Antibody substitutions against a Dyadobacter oxidoreductase domain protein

The target is an oxidoreductase FAD/NAD(P)-binding domain-containing protein from Dyadobacter: MDHTQHHIFVTDETGIAESYQNAKNRLVQHPDDHVSLLFFAENNDALFSREMTILHNHFPERFLVYDELLSTLHPGVLPQETLESVINENTRDEMSFFITGETGFRDLIRRSLVFLGIDTQRIASRDNQSLTL

The starting antibody Fv, with its heavy chain (HC) and light chain (LC) each numbered sequentially, is: VH: EVQLQESGPSLVKPSQTLSLTCSVTGDSVSRRIWSWIRKFPGNKLEYMGYILLNGKTVYHPSLKSRISITRDTSKNQHYLQLSSVTTEDTATYYCANLFKNYWGEGTLVTVSA VL: DIVLTQSPATLSVTPGDSVSLSCRASQSISKYLHWYQQKSHESPRLLIKYASKSLSGIPSRFSGSGSGTDFTLSINSVETEDFGMYFCQQRYTQHSTFGGGTKLEIK

Folding the sequences together gives this model.
Amino acid sequence: MDHTQHHIFVTDETGIAESYQNAKNRLVQHPDDHVSLLFFAENNDALFSREMTILHNHFPERFLVYDELLSTLHPGVLPQETLESVINENTRDEMSFFITGETGFRDLIRRSLVFLGIDTQRIASRDNQSLTL
Amino acid sequence: EVQLQESGPSLVKPSQTLSLTCSVTGDSVSRRIWSWIRKFPGNKLEYMGYILLNGKTVYHPSLKSRISITRDTSKNQHYLQLSSVTTEDTATYYCANLFKNYWGEGTLVTVSA
Amino acid sequence: DIVLTQSPATLSVTPGDSVSLSCRASQSISKYLHWYQQKSHESPRLLIKYASKSLSGIPSRFSGSGSGTDFTLSINSVETEDFGMYFCQQRYTQHSTFGGGTKLEIK
Repeated sequence: MDHTQHHIFVTDETGIAESYQNAKNRLVQHPDDHVSLLFFAENNDALFSREMTILHNHFPERFLVYDELLSTLHPGVLPQETLESVINENTRDEMSFFITGETGFRDLIRRSLVFLGIDTQRIASRDNQSLTL
Repeated sequence: EVQLQESGPSLVKPSQTLSLTCSVTGDSVSRRIWSWIRKFPGNKLEYMGYILLNGKTVYHPSLKSRISITRDTSKNQHYLQLSSVTTEDTATYYCANLFKNYWGEGTLVTVSA
Repeated sequence: DIVLTQSPATLSVTPGDSVSLSCRASQSISKYLHWYQQKSHESPRLLIKYASKSLSGIPSRFSGSGSGTDFTLSINSVETEDFGMYFCQQRYTQHSTFGGGTKLEIK
């Protein structure tokens, strides 16, 4: 009741459909919560672009989309900029991160979040079916 | 209206420890990533380091042996300590949140015998 | 560390001139390059993020371009309030760095 949530979905092209649906569900089910969707793709021009624009227009203060290039992700150089931006812009009491996509992508994002100081209990991925937030 | 204010001595002797406080109002120290930046005479900026949400720190490698960034969440403050200073550490010191573009006013610290 | 080299170190211009400030990175930093302005006795102000995205409230005469290693800040028709220091910053790696700065001064 007194703990508002920011649900942060981080995905590549293989996870975008699932993340979009989950983001939409959270916006509908939790009117005081915020949702961010961080989409890492080789080309962001076509996939779900219209759907995300429509969803943002319905929830302009509660839903944000961050389009990123997958090529910015490298082993040994953690992708911090967008994750740091979401963390620093957060206005809700708590943050929860939900990672979907290819195994290498998910591992890199999780390591980046841990580096940035996110508690591992606040991070969920497809391979971690027991996560409860 | 988030405000950041640096405080501490303006004059420090060589070999001593420079200690600065950043007081934050309008936002919570525990909910952001906070940075220290300094500007040398001659207008060169150096990103000194930052403190993460869990209190862990990242420091510029050239400062790693001499720098400490800490926080006190109950006072809503974070701190910079720089040990074994020399005259080359004379600079204007800023605390900041670069993602929200919050900067303190800066405080000049002169290291002089 | 990623070194950012800004040139020229000083740029003397007359109000109304259009100018370009260069920032070159020692390795690719993709688009993770940010531009700051610092006027005398003020704190730095972010102008451009991610190489080309202007912040709200920044005059349209400021624009940024580039990717990889070569980045440019352009000021179309310099105004008197634009004189001061300009810095580029990379946040591509965990050890962020600034360029050496360009001083924009009246001729």

All structures and binding changes here are computed rather than measured, and reflect how a prediction rates each variant's interface.

1. Problem: HC L53 in CDR-H2 rests against target I87, and LC Q94 in CDR-L3 against target F115. How do HC L53D and LC Q94L together compare with the starting design? Solution: The variant scores far below it, so the start remains the running best. No reliable binding pose emerges. Placing a charged aspartate beside a hydrophobic isoleucine is a plausible cause, but the two substitutions cannot be separated.

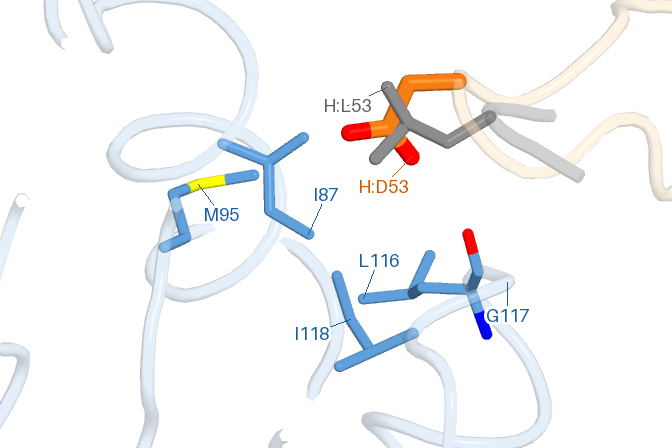
HC L53D, with the variant overlaid on the earlier pose, near target I87, L116 and I118; close-ups show the old side chain in gray, the new in orange and target residues in blue. These views use one predicted model apiece and draw its polar contacts as dashes; the text counts only contacts that most of the models share.

2. Problem: The backbone of HC I33 in CDR-H1 hydrogen-bonds to target N88, while LC S30 in CDR-L1 only grazes target T72. What follows from HC I33A with LC S30R? Solution: This pair scores below the running best and is dropped. HC A33 keeps the backbone bond and LC R30 packs against target T72. Elsewhere, HC V58 loses target F115, and both HC F99 and LC Y50 lose contact with target E81. Either substitution could be disturbing the wider fit.

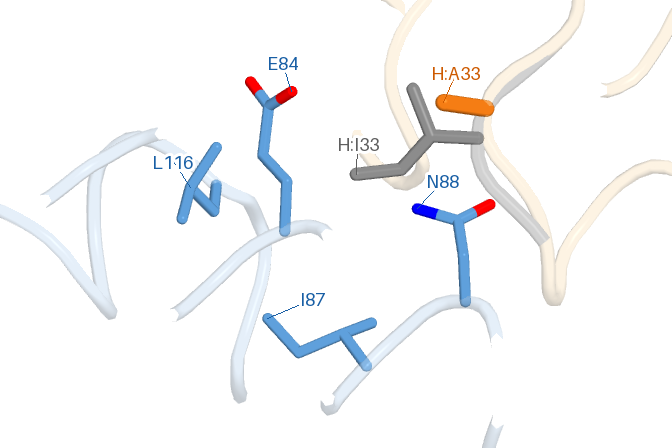
HC I33A with target E84, I87, N88 and L116.

3. Problem: HC R32 in CDR-H1 lies against target N88 and hydrogen-bonds to the backbones of target N88 and N90. What does HC R32K do? Solution: It scores above the start and becomes the running best. The lysine keeps the packing and the bond to target N90. HC I33 now meets target E84, and HC L53 gains contact with target I118 and a backbone-to-backbone hydrogen bond with target L116, although LC Y50 loses its bond to target E81. The slimmer positive side chain may let the heavy-chain loops settle closer.

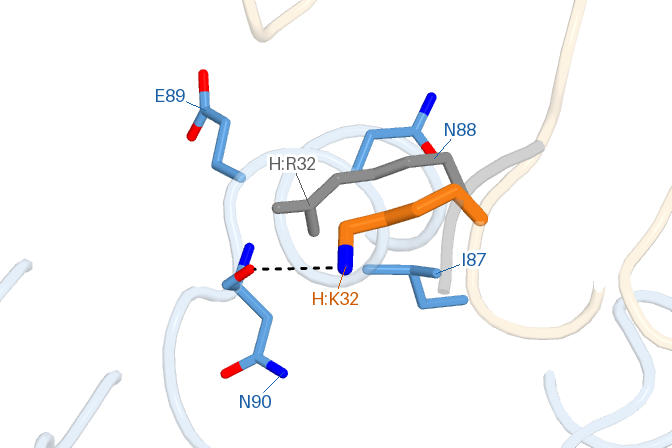
HC R32K with target I87, N88, E89 and N90.

4. Problem: LC Y50 in CDR-L2 packs against target E81 and hydrogen-bonds to target S85. LC R91 in CDR-L3 also packs against target E81 and forms salt bridges with it and target E84. How do LC Y50R and LC R91K fare together? Solution: Scoring above the running best, both are carried forward. LC R50 retains the tyrosine's contacts, adds a salt bridge to target E81 and reaches target Y66. LC K91 still touches target E81 but bridges only to target E84. An extra positive charge probably suits this acidic helix, though neither substitution can take the credit alone.

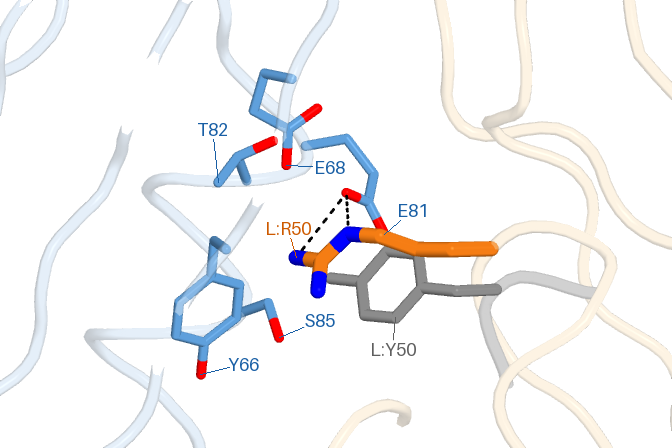
LC Y50R with target Y66, E68, E81, T82 and S85.

5. Problem: HC N54 in CDR-H2 sits against target G117. LC R50 touches target Y66 and E81, with a salt bridge to the latter and a hydrogen bond to target S85. What is the effect of HC N54K with LC R50Y? Solution: The variant scores below the running best and is set aside. HC K54 stays on target G117 and forms a salt bridge with target D119, and HC K56 gains contact with target F115. LC Y50 keeps only its packing against target E81. Losing the arginine's interactions may outweigh the new bridge, but the lysine could also carry a cost.

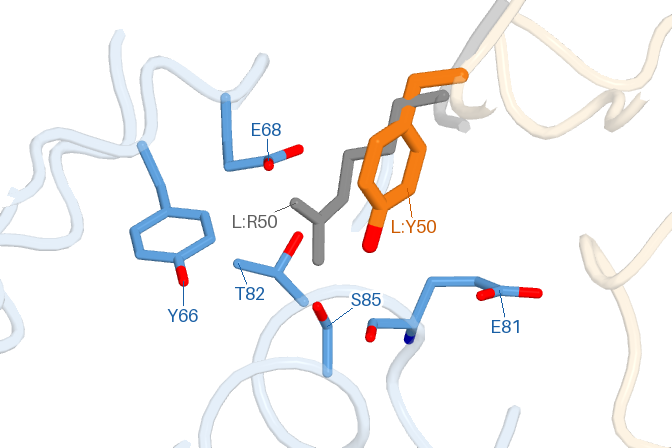
LC R50Y with target Y66, E68, E81, T82 and S85.

6. Problem: HC L53 now nestles against target I87, G117 and I118, and its backbone hydrogen-bonds to that of target L116. Where does HC L53M land? Solution: Below the running best, so the leucine stays. Methionine touches target I87, M95 and I118, but the contact with target G117 and the backbone bond are gone. Hydrophobic character alone seems insufficient here: the shorter, branched leucine may hold the loop at a better distance for backbone pairing.

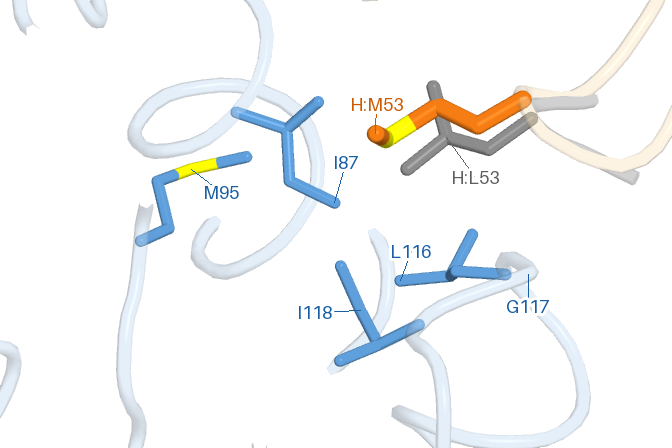
HC L53M with target I87, M95, L116, G117 and I118.

7. Problem: HC Y50 in CDR-H2 hydrogen-bonds to target Q80. What happens with HC Y50E? Solution: The variant scores about level with the running best and is not kept. The glutamate loses that bond and sits near the like charge of target E84. Meanwhile HC V58 and LC Q94 gain contact with target F115, and LC R50 gains a hydrogen bond to target T82 while leaving target Y66. These shifts may offset an unfavorable charge pairing, or the position may simply matter little.

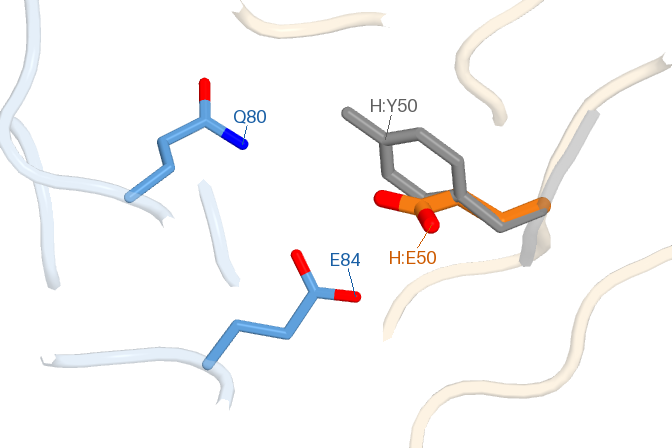
HC Y50E with target Q80 and E84.

8. Problem: HC N54 has target G117 as its packing partner. How does HC N54E compare? Solution: It scores below the running best, and the asparagine is retained. The glutamate still touches target G117, and LC Q94 gains contact with target F115, so the contacts do not explain the drop. Repulsion from target D119, which lysine reached in variant 5, is one possibility. Since that variant also fell short, a small neutral side chain may fit best.

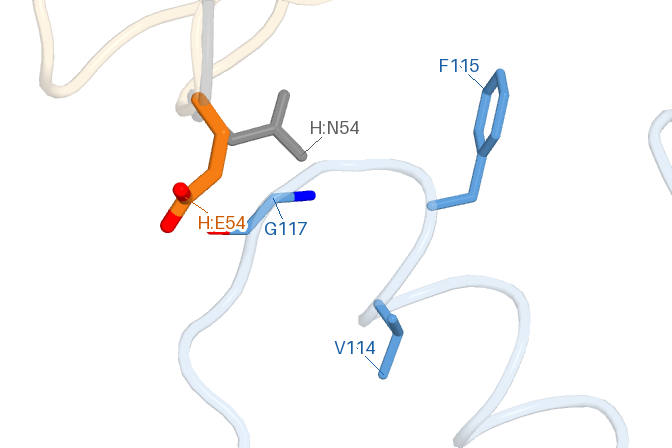
HC N54E with target V114, F115 and G117.

9. Problem: HC L52 in CDR-H2 lies against target F115 and L116. What comes of HC L52H? Solution: The variant scores far below the running best and is discarded. Histidine touches the same two residues, so the contacts alone do not account for so large a fall. A flat, polar ring probably matches this hydrophobic patch less well than leucine, and burying its nitrogens without hydrogen-bond partners would be costly.

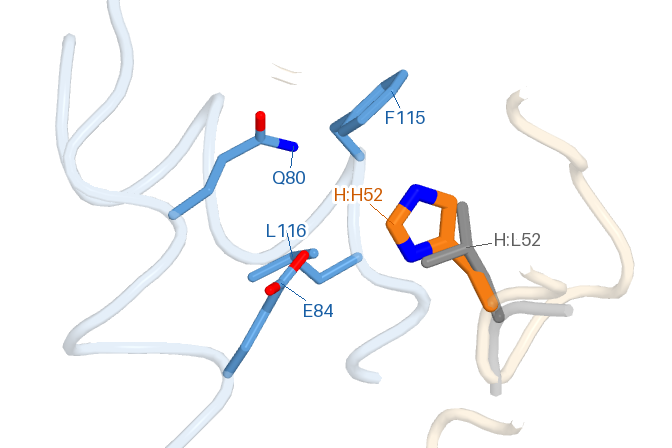
HC L52H with target Q80, E84, F115 and L116.

10. Problem: HC K32 packs against target N88 and hydrogen-bonds to the backbone of target N90, while HC L52 covers target F115 and L116. How does HC K32M with HC L52W perform? Solution: Far below the running best is where this pair scores, and neither is kept. The prediction settles on no dependable pose. Methionine cannot donate the lysine's hydrogen bond, and tryptophan may crowd a site where histidine also fared poorly. Either or both could be responsible.

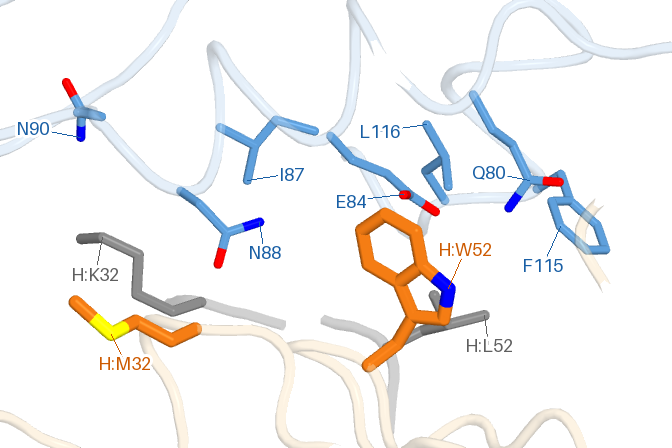
HC L52W and HC K32M with target E84, N88, N90, F115 and L116.

11. Problem: HC N54 contacts target G117, and LC R50 engages target Y66, E81 and S85. What results from combining HC N54E and LC R50Y? Solution: The combination scores far below the running best, which stands. Its placement on the target is too uncertain for contacts to be read. HC N54E alone cost less in variant 8, so removing the arginine adds to the loss in this setting, plausibly by giving up the salt bridge to target E81.

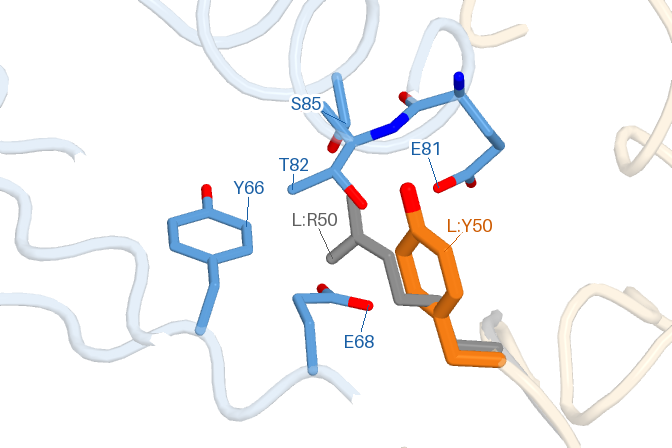
LC R50Y, with the variant overlaid on the earlier pose, near target Y66, E68, E81, T82 and S85.

12. Problem: LC Y92 in CDR-L3 only brushes target T72, H74 and V77. What does LC Y92F change? Solution: It scores roughly even with the running best, so the tyrosine remains. Phenylalanine packs against target V77. The two rings differ only by a hydroxyl, which appears to contribute little at this lightly engaged position.

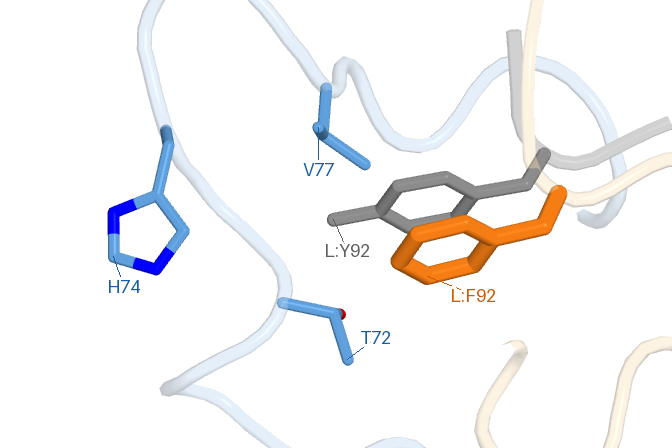
LC Y92F with target T72, H74 and V77.

13. Problem: HC N97 in CDR-H3 both touches and hydrogen-bonds to target N88. How does HC N97L fare? Solution: The variant scores above the running best and takes its place. Leucine keeps the packing but cannot form the side-chain bond. Instead, the backbone of neighboring HC L98 now hydrogen-bonds to target N88. The target asparagine thus still has a polar partner, and the leucine may provide a snugger surface beside it.

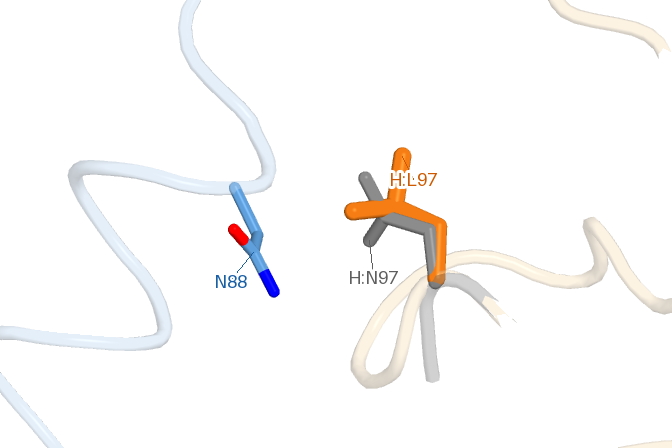
HC N97L with target N88.

14. Problem: LC K31 in CDR-L1 hydrogen-bonds to the backbone of target D67. What is the result of LC K31Y? Solution: The score is about the same as that of the running best, and the lysine stays. Tyrosine packs against target E68, L69 and T72, and hydrogen-bonds to target E68 and the backbone of target L69. These added contacts may merely compensate for losing the original bond and a positive charge near acidic residues.

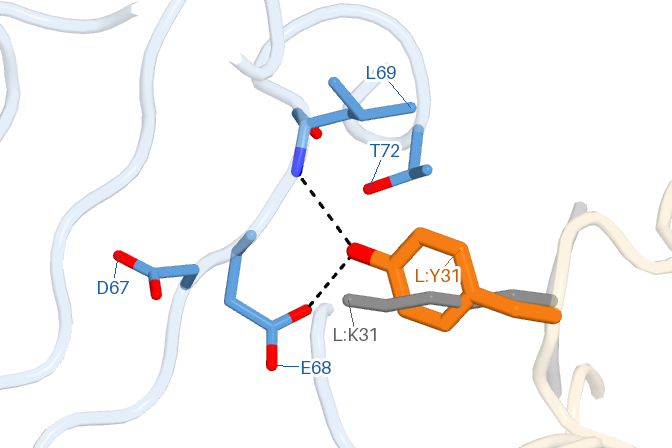
LC K31Y with target D67, E68, L69 and T72.

15. Problem: HC Y50 still hydrogen-bonds to target Q80. How does HC Y50E behave now that HC L97 is present? Solution: Once again it scores on a par with the running best and is not adopted. The glutamate gives up the bond and approaches the negative charge of target E84. HC V58 gains contact with target F115 and LC Y92 with target T72, while LC K91 stops packing against target E81. A similar result in two backgrounds suggests that the bond to target Q80 is dispensable.

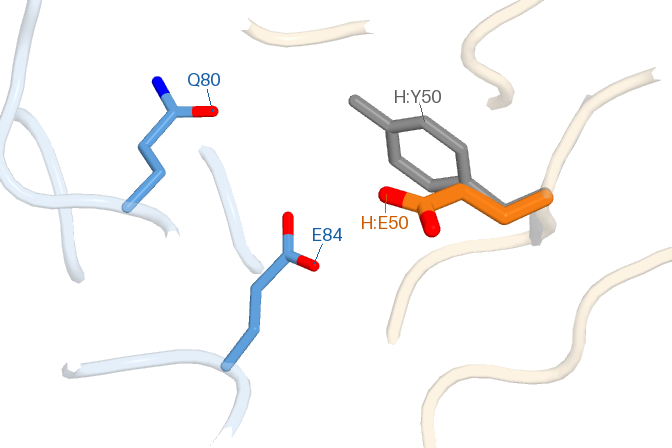
HC Y50E with target Q80 and E84.

The best design overall is variant 13, carrying HC R32K, HC N97L, LC Y50R and LC R91K. It scores far above the start, and its interface is predicted with confidence: VH: EVQLQESGPSLVKPSQTLSLTCSVTGDSVSRKIWSWIRKFPGNKLEYMGYILLNGKTVYHPSLKSRISITRDTSKNQHYLQLSSVTTEDTATYYCALLFKNYWGEGTLVTVSA VL: DIVLTQSPATLSVTPGDSVSLSCRASQSISKYLHWYQQKSHESPRLLIKRASKSLSGIPSRFSGSGSGTDFTLSINSVETEDFGMYFCQQKYTQHSTFGGGTKLEIK

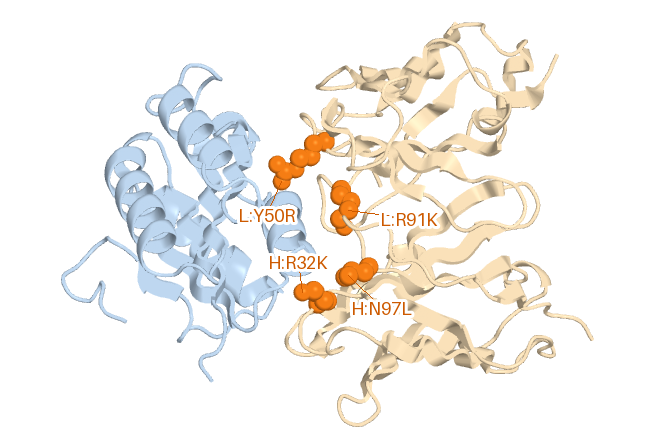
The final complex, with the target in pale blue, the binder in pale orange and side chains that differ from the start as orange spheres.

The predictions favor a binder that meets the target's acidic face with positive charge. In the final model, LC R50 forms salt bridges with target E68 and E81, LC K91 with target E84, and framework residue LC K49 with target E89. LC Y32 and LC H34 add hydrogen bonds to target E68 and E81 respectively, while the ring of HC F99 lies along the helix from target E81 to E89.

Around target N88, the predictions favor close packing and backbone hydrogen bonds. Lysine is preferred to arginine at HC 32, and leucine to asparagine at HC 97, with the backbones of HC I33 and HC L98 bonding to the target asparagine. At the hydrophobic patch of target I87, F115, L116 and I118, leucine is the favored side chain among those tried at both HC 52 and HC 53, with neutral asparagine at HC 54 beside target G117.

The predictions argue against histidine at HC 52, methionine at HC 53, glutamate at HC 54 and a return to tyrosine at LC 50. Tryptophan at HC 52 and aspartate at HC 53 are also suspect, though each appears only alongside another substitution. HC 50, LC 31 and LC 92 tolerate the replacements tried, without a predicted gain in binding.